# A Small Helical Binder on a TIGR02444 Family Protein, Residue by Residue

The target is a TIGR02444 family protein from Ferrovibrio sp.; the sequence shown may be one domain of it. The binder is a 67-residue minibinder.

Target sequence: MSITGTGFWSFSTAIYTRPGVAEAVLSLQDLHGADVNLVLFCFWRARLGLSNWAPGEMQRAIDVLKPVNAVLLPYRQARRALKNMVLEDDSLQPLYDDTIELELRIEAQAQLALEPMAQLSHALSHFGGKADEMAAAVRHLAEYTATLPNAGREADVLALQLLRAVYTADPALPGQ

Starting binder sequence: MSITEIAIKEMFELLEDIKEDKEEGEDYSAILDYLKRYADILEEDAEDEEDIEDLKEFKEFFEEVIE

Co-folded model of the target and the binder:
Amino acid sequence: MSITGTGFWSFSTAIYTRPGVAEAVLSLQDLHGADVNLVLFCFWRARLGLSNWAPGEMQRAIDVLKPVNAVLLPYRQARRALKNMVLEDDSLQPLYDDTIELELRIEAQAQLALEPMAQLSHALSHFGGKADEMAAAVRHLAEYTATLPNAGREADVLALQLLRAVYTADPALPGQ
Amino acid sequence: MSITEIAIKEMFELLEDIKEDKEEGEDYSAILDYLKRYADILEEDAEDEEDIEDLKEFKEFFEEVIE
């Protein structure tokens, strides 16, 4: 079974490809130190009907990702150096493509580590529609972004832009 | 645009989106409470007269939406 076929991974891919979402998430990462997987996890928890972070739960999620993130940071630096070499010699493109594939498999491990932390909280017997999911996403995301080393107005704006991009941006095209 | 101006713009657009959807029985009270609380935070820190006026206008629109 592909490790990229999990429910959280499939959900993450679906929202990440919506217009504006990748840009906002990467800005939170690059400018404010957010973990992309934790940002996406906030939306996943909201999709599952979790109203907010339980006490200590967000910190445990952050802690669970530390081993994977310790690998990912230097890995991305090496990959970016290889991309610069490809600009000079495009015969290296297949090697670079392999590094992207491996990076995605490492990202999938981060999501596999997070996913069990949300599954046991389906105690909510009823979850309303879009408005309830949006409210839960806001509560999760606001709490997470407040912990970032560069928390502040700029991070809040990106979170609002992200919320809009996930829930109110370009609706799915009509069926057929 | 300053960061505060951008935040106020995004808040207006989100509130507008909620107003358009609210007609069909969705309960937006929790996210509306968030927007109100955030507007209060921005108002507390606002220094620019235009931002202060825009936040006042936002709060008037907010009251219209929650009617």
């Amino acid at each position: 079974m592909s490790i990229t076929g999990t429910g959280f991974w499939s959900f993450s891919t679906a929202i990440y490809t919506r217009p504006g979402v990748a840009e906002a998430v990467l800005s939170l990462q690059d400018l404010h130190g957010a973990d992309v997987n934790l940002v996406l996890f906030c939306f996943w928890r909201a999709r599952l009907g979790l109203s907010n972070w339980a006490p200590g739960e967000m910190q445990r999620a952050i802690d669970v990702l530390k081993p994977v993130n310790a690998v990912l940071l230097p890995y991305r630096q090496a990959r970016r150096a290889l991309k610069n070499m490809v600009l000079e010699d495009d015969s290296l493109q297949p090697l670079y493509d392999d590094t992207i594939e491996l990076e995605l498999r490492i990202e999938a491990q981060a999501q596999l580590a997070l996913e069990p932390m949300a599954q046991l909280s389906h105690a909510l017997s009823h979850f309303g529609g879009k408005a309830d999911e949006m409210a839960a996403a806001v509560r999760h995301l606001a709490e997470y972004t407040a912990t970032l080393p560069n928390a502040g107005r700029e991070a809040d704006v990106l979170a609002l832009q992200l919320l809009r991009a996930v829930y109110t941006a370009d609706p799915a095209l009509p069926g057929q | 645009m300053s960061i505060t101006e951008i935040a106020i713009k995004e808040m207006f657009e989100l509130l507008e989106d909620i107003k358009e959807d609210k007609e069909e029985g969705e309960d937006y009270s929790a996210i509306l409470d968030y927007l109100k609380r955030y507007a209060d935070i921005l108002e507390e820190d606002a220094e620019d007269e235009e931002d202060i006026e825009d936040l006042k206008e936002f709060k008037e629109f907010f009251e219209e939406v929650i009617e």

## The site on the target

The target surface in question is almost entirely helical. One stretch runs from K130 to R139 and includes A131, M134, A135 and V138; G129 sits in the loop just before it. The other runs from R153 to T168 and includes E154, V157, L160, Q161, L163, R164 and Y167. The site therefore mixes nonpolar side chains (M134, V138, V157, L160, L163) with basic ones (K130, R139, R153, R164), and has one acid, E154.

Nothing here is measured: the structures are predicted, and each effect on binding is a computed judgment, drawn from how a structure prediction model rates the interface. Whether any of these designs really binds is unknown.

## Helix 1 and the turn that follows it

The first mutant is E10R, in the binder's helix 1. The model does not settle on one placement for the starting design, so the contacts of E10 cannot be read. When E10R is modeled, the complex with the target is predicted to be destabilized, and the starting design stays the running best. The mutant has no dependable placement either, so contacts cannot explain the result. One inference is that trading an acid for a base suits a target surface rich in arginine and lysine poorly.

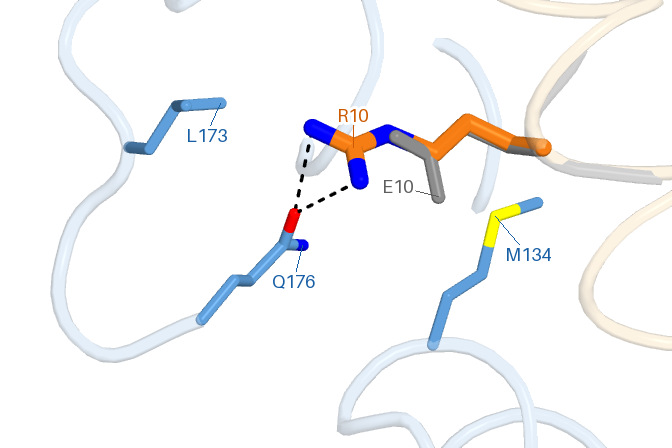
E10R, with the old binder laid onto the new pose: old side chain gray, new one orange, and target residues M134, L173 and Q176 blue. Dashes in these pictures mark polar contacts in a single prediction; the text follows the consensus of the predictions, so the two can differ.

The next mutant, D17R/E26R/I31A, spans helix 1, the loop and helix 2. Two acids become bases, and a branched nonpolar side chain shrinks to a methyl group. The old contacts are again unreadable. The triple mutant is predicted to be a weaker binder than the starting design, which remains the running best. Its placement is just as uncertain, and with three edits made together, none can be singled out. Repulsion between the new arginines and the target's basic residues is a possible cause, no more.

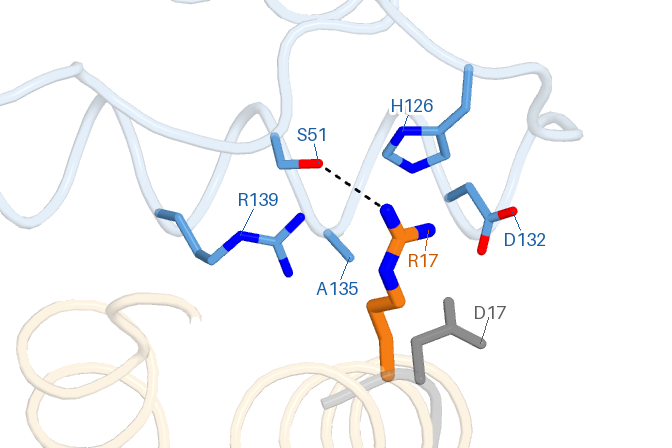
D17R, with the old binder laid onto the new pose, near target residues S51, H126, D132, A135 and R139.

M11I, also in helix 1, exchanges one nonpolar side chain for another: flexible methionine for stiffer, branched isoleucine. What M11 touches in the starting design is unknown. If the binder is given M11I, it will likely bind the target much better, and this mutant becomes the running best. The binder now has a readable predicted placement, yet I11 only grazes the target's L160. So slight a contact does not explain so large a predicted gain.

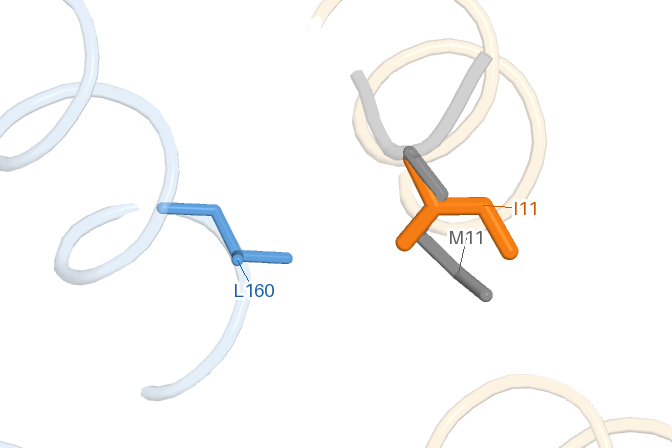
M11I, with target residue L160.

D17F returns to position 17, now with a readable starting point. In the running best, the binder's D17 forms a salt bridge with the target's R164, and it hydrogen-bonds to T168 and rests against it. The edit gives up that charge for an aromatic ring. When D17F is modeled, the complex is predicted to be stabilized, and the mutant is carried forward as the running best. F17 lies against K130, M134 and T168. The gain comes even though the binder's E13 also loses a salt bridge with R164. A likely reason is that the large nonpolar ring covers more of the target, M134 included, than the short acid did.

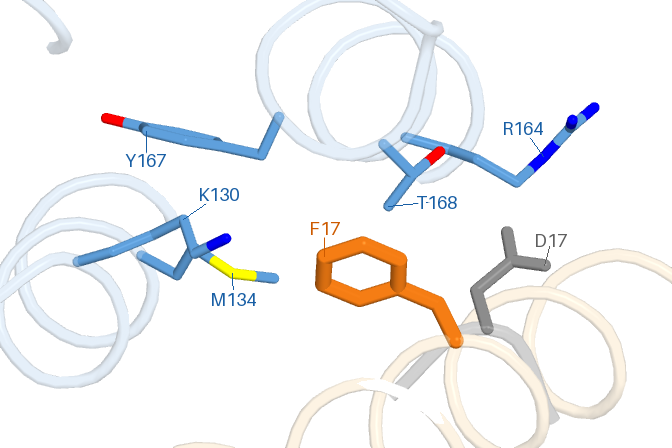
D17F, with target residues K130, M134, R164, Y167 and T168.

## Helix 2 and the start of helix 1

I41L is a conservative edit in the binder's helix 2, where I41 makes only slight contact with the target's R153. The I41L mutant is predicted to bind about as strongly as the running best, which is kept unchanged. L41 has no lasting contact with the target. Since the original side chain was hardly engaged, there was probably little to lose.

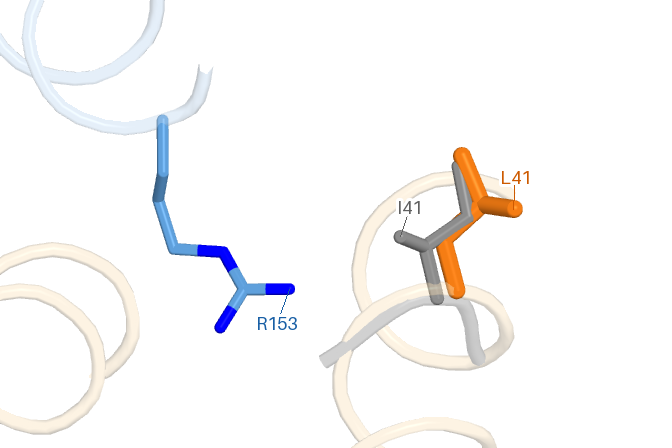
I41L, with target residue R153.

I3K changes a residue near the start of helix 1. The binder's I3 sits against the target's R153, E154 and V157, and the edit replaces its nonpolar side chain with a long, positively charged one. If the binder is given I3K, it will likely bind the target much worse, so the running best keeps I3. This is a surprise on contacts alone: K3 forms a salt bridge with E154 and stays packed against it, I11 settles against L160, and E13 regains its salt bridge with R164. What disappears is the contact with R153 and V157. Losing nonpolar contact with V157 may matter more than the new charge pair, though that hardly accounts for the size of the drop.

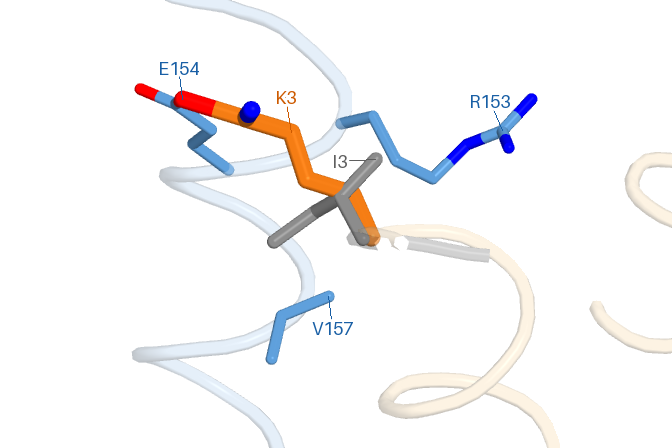
I3K, with target residues R153, E154 and V157.

## Position 17, helix 2 and the loop

F17E puts an acid back at position 17, one carbon longer than the original aspartate. The binder's F17 lies against the target's K130, M134 and T168. When F17E is modeled, the complex is predicted to be strongly destabilized, and F17 stays in the running best. The model no longer finds a dependable placement, so new contacts cannot be described. A charged side chain is probably a poor replacement for a ring resting partly on nonpolar M134, even with basic K130 close by.

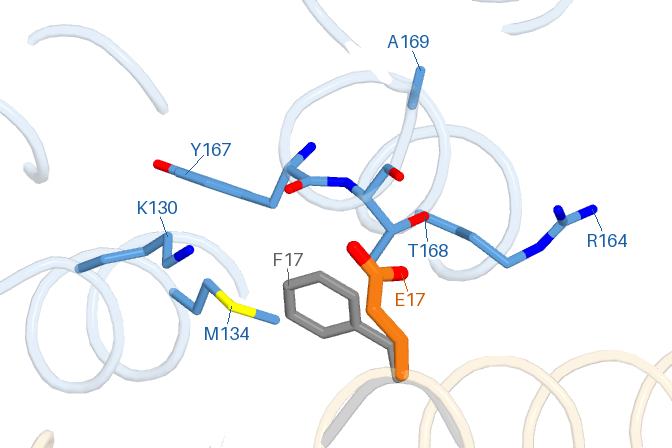
F17E, laid onto the earlier design's pose, near target residues K130, M134, R164, Y167, T168 and A169.

L42R sits in helix 2, where the binder's L42 packs against the target's R153. The edit swaps a nonpolar side chain for a basic one. The L42R mutant is predicted to be a far weaker binder, and the running best is unchanged. R42 still touches R153 and gains a salt bridge with the target's D156, while I11 moves into fuller contact with L160. But R42 also brings its positive charge close to that of R153, and this repulsion is the likeliest reason the new salt bridge does not pay off.

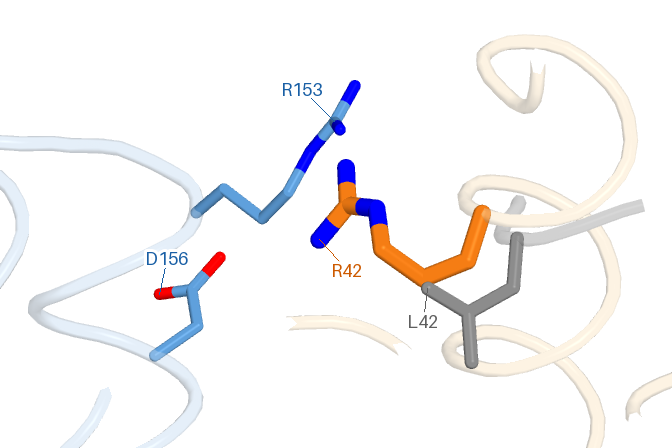
L42R, with target residues R153 and D156.

D27W places the largest natural side chain in the loop between the helices. The binder's D27 has only slight contact with the target's A131 and D132. If the binder is given D27W, it will likely bind the target much worse, so D27 is retained in the running best. The placement becomes unreliable, and no contacts can be read to explain why. Perhaps so bulky a ring simply does not fit here.

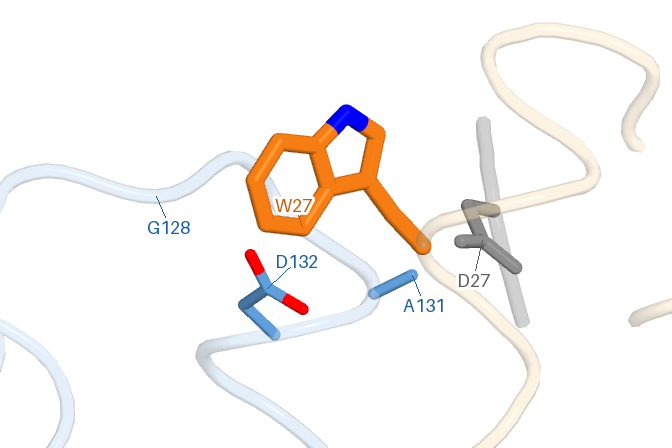
D27W, laid onto the earlier design's pose, near target residues G128, A131 and D132.

F17L puts a smaller nonpolar side chain at position 17, in place of the ring that rests on the target's K130, M134 and T168. When F17L is modeled, the complex is predicted to be essentially unaffected, and the running best keeps F17. L17 touches Y167 and T168 instead. Elsewhere on the binder, L14 packs against L160, I31 against M134, and E26 hydrogen-bonds to the backbone of K130. Leucine is also nonpolar, and these added contacts may make up for its smaller size.

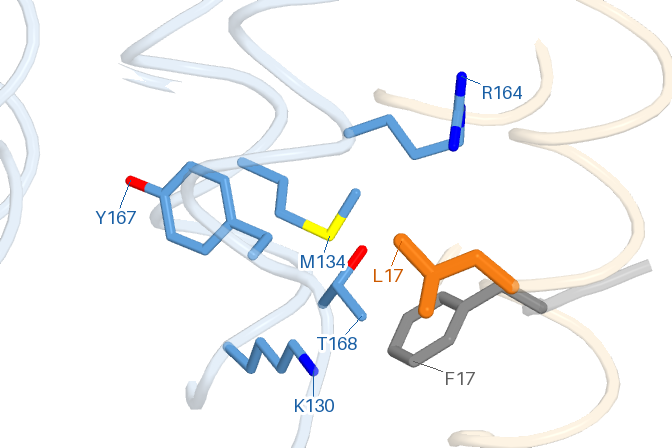
F17L, with target residues K130, M134, R164, Y167 and T168.

## R164, the loop and the face of helix 1

E13Y/E26H/I41W touches helix 1, the loop and helix 2 at once. In the running best, the binder's E13 lies against the target's R164, E26 hydrogen-bonds to the backbone of A131, and I41 just meets R153. The triple mutant is predicted to be a far weaker binder, and the running best stands. Y13 reaches both R164 and T168, and W41 packs against R153, but H26 has only faint contact with G128 and A131. More contact at two positions with a worse prediction is not something the contacts explain, and no single edit can be blamed.

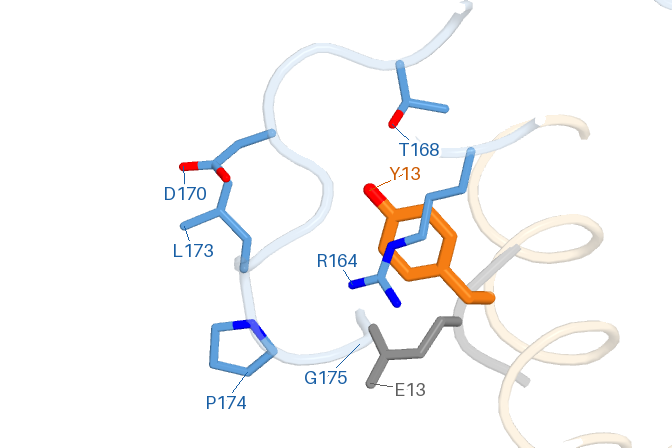
E13Y, with target residues R164, T168, D170, L173, P174 and G175.

I6F/A7P/A30I combines two neighboring edits in helix 1 with one in helix 2. The binder's I6 packs against the target's V157, A7 lightly touches R153 and V157, and A30 lightly touches A135 and R139. If the binder is given all three, it will likely bind the target much worse, so none is carried forward. The dependable placement is lost, so no new contacts can be read. Proline tends to disrupt helices, which makes A7P a reasonable suspect, but the edits are not separated.

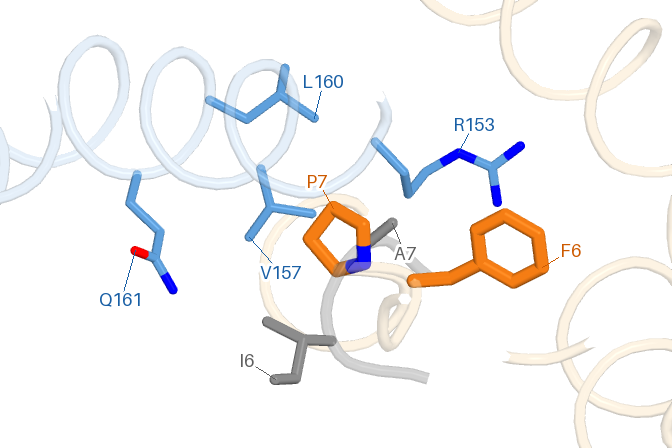
I6F and A7P, laid onto the earlier design's pose, near target residues R153, V157, L160 and Q161.

E13Q removes a charge from helix 1 while keeping the side chain's size. The binder's E13 packs against the target's R164 without a salt bridge in this pose. When E13Q is modeled, the complex is predicted to be unaffected, and the running best keeps E13. Q13 stays against R164 and hydrogen-bonds to it. A neutral polar side chain of the same length probably serves about as well here.

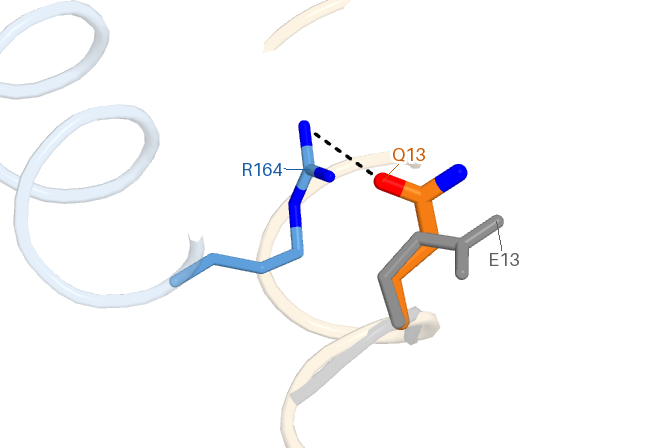
E13Q, with target residue R164.

E26A trims a loop side chain that hydrogen-bonds to the backbone of the target's A131. The E26A mutant is predicted to bind about as strongly, and E26 stays in the running best. A26 has no lasting contact with the target, so the hydrogen bond seems to contribute little overall, perhaps because water can take its place.

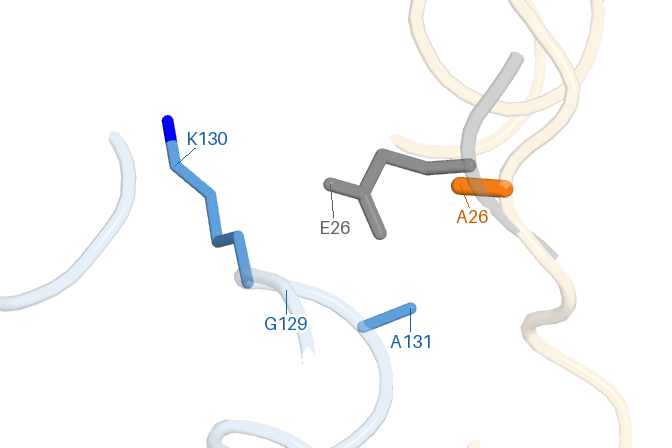
E26A, with target residues G129, K130 and A131.

## The face of helix 2 and the acids of helix 1

Y28W/A30E/Y38Q places three edits along helix 2. The binder's Y28 packs against the target's A131, A30 lightly touches A135 and R139, and Y38 rests on D156 and L160. If the binder is given all three, it will likely bind the target better, and the triple mutant becomes the running best. W28 spreads over K130, A131 and M134, and E30 forms a salt bridge with R139 while packing on it and A135. Q38 has no lasting contact. In helix 1, I6 gains contact with Q161, A7 with V157 and E10 with R164, while in helix 2, I31 loses V138 and L42 loses R153. A wider aromatic surface and a well-matched charge pair are plausible contributors, but the edits arrive together and cannot be ranked.

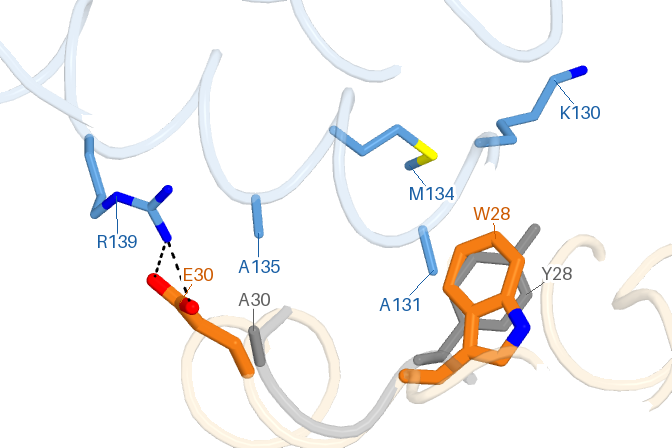
Y28W and A30E, with target residues K130, A131, M134, A135 and R139.

E10D/E13L/Y34F changes two acids in helix 1 and a tyrosine in helix 2. In the running best, the binder's E10 packs against the target's L160, Q161 and R164, with a salt bridge to R164; E13 also packs on R164 and forms a salt bridge with it; Y34 sits against V138, L160 and L163. When the three edits are modeled, the complex is predicted to be unaffected, and the running best is kept. D10 preserves every contact of E10. L13 keeps touching R164 but loses the salt bridge, F34 no longer reaches L163, and I6 loses Q161. The surviving charge pair at position 10 may cushion these losses, though the edits are not separated.

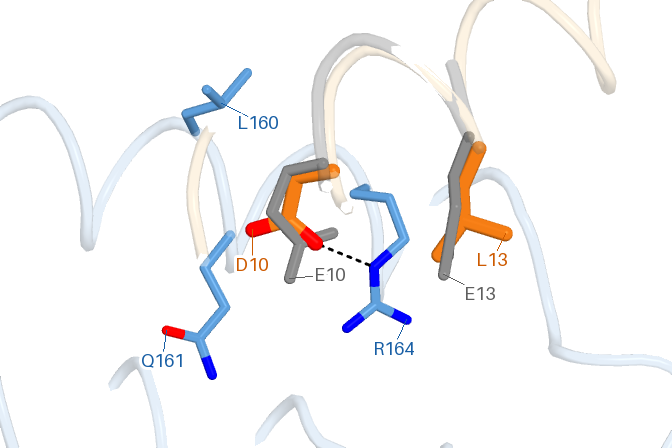
E10D and E13L, with target residues L160, Q161 and R164.

## The whole interface

The overall best design is the starting binder with M11I, D17F and Y28W/A30E/Y38Q. It is predicted to bind far better than the start, with a confidently modeled interface.

Best design sequence: MSITEIAIKEIFELLEFIKEDKEEGEDWSEILDYLKRQADILEEDAEDEEDIEDLKEFKEFFEEVIE

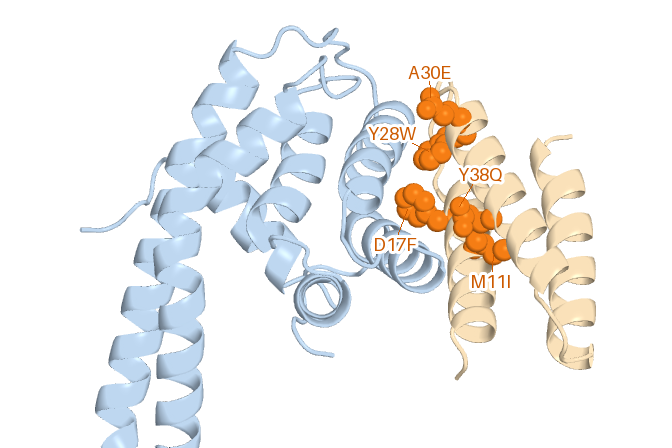
The whole final complex, with the target pale blue, the binder pale orange, and the side chains that differ from the start shown as orange spheres.

## What this target wants from a binder

The predictions favor a two-helix binder that sets nonpolar side chains against the target's nonpolar patches and acids beside its arginines.

Position 17 has the clearest evidence. It calls for a sizable nonpolar side chain: phenylalanine and leucine are predicted to be equivalent, aspartate weaker and glutamate far weaker. Position 11 strongly favors isoleucine over methionine, for reasons the contacts leave open. Position 3 favors isoleucine over lysine, and position 42 leucine over arginine. I6, I31 and Y34 also line the nonpolar surface, but they are edited only in groups, so their individual worth is unproven.

For charge, an acid at position 10 suits R164: arginine there is predicted to be worse, while aspartate is tolerated within a group. E30 pairs with R139 and W28 covers K130, A131 and M134, both in a favorable group that leaves their separate shares unknown. D45 pairs with R153 in the final model but is never varied.

Some positions are forgiving. Glutamate and glutamine are predicted to be equivalent at 13, glutamate and alanine at 26, and isoleucine and leucine at 41.

The predictions advise against a base near the target's arginines, an acid at position 17 and tryptophan at position 27. Proline inside helix 1 is a sensible thing to avoid too, though its effect is not isolated. K9 still sits close to R164 with the same charge, which makes it a natural position to vary next.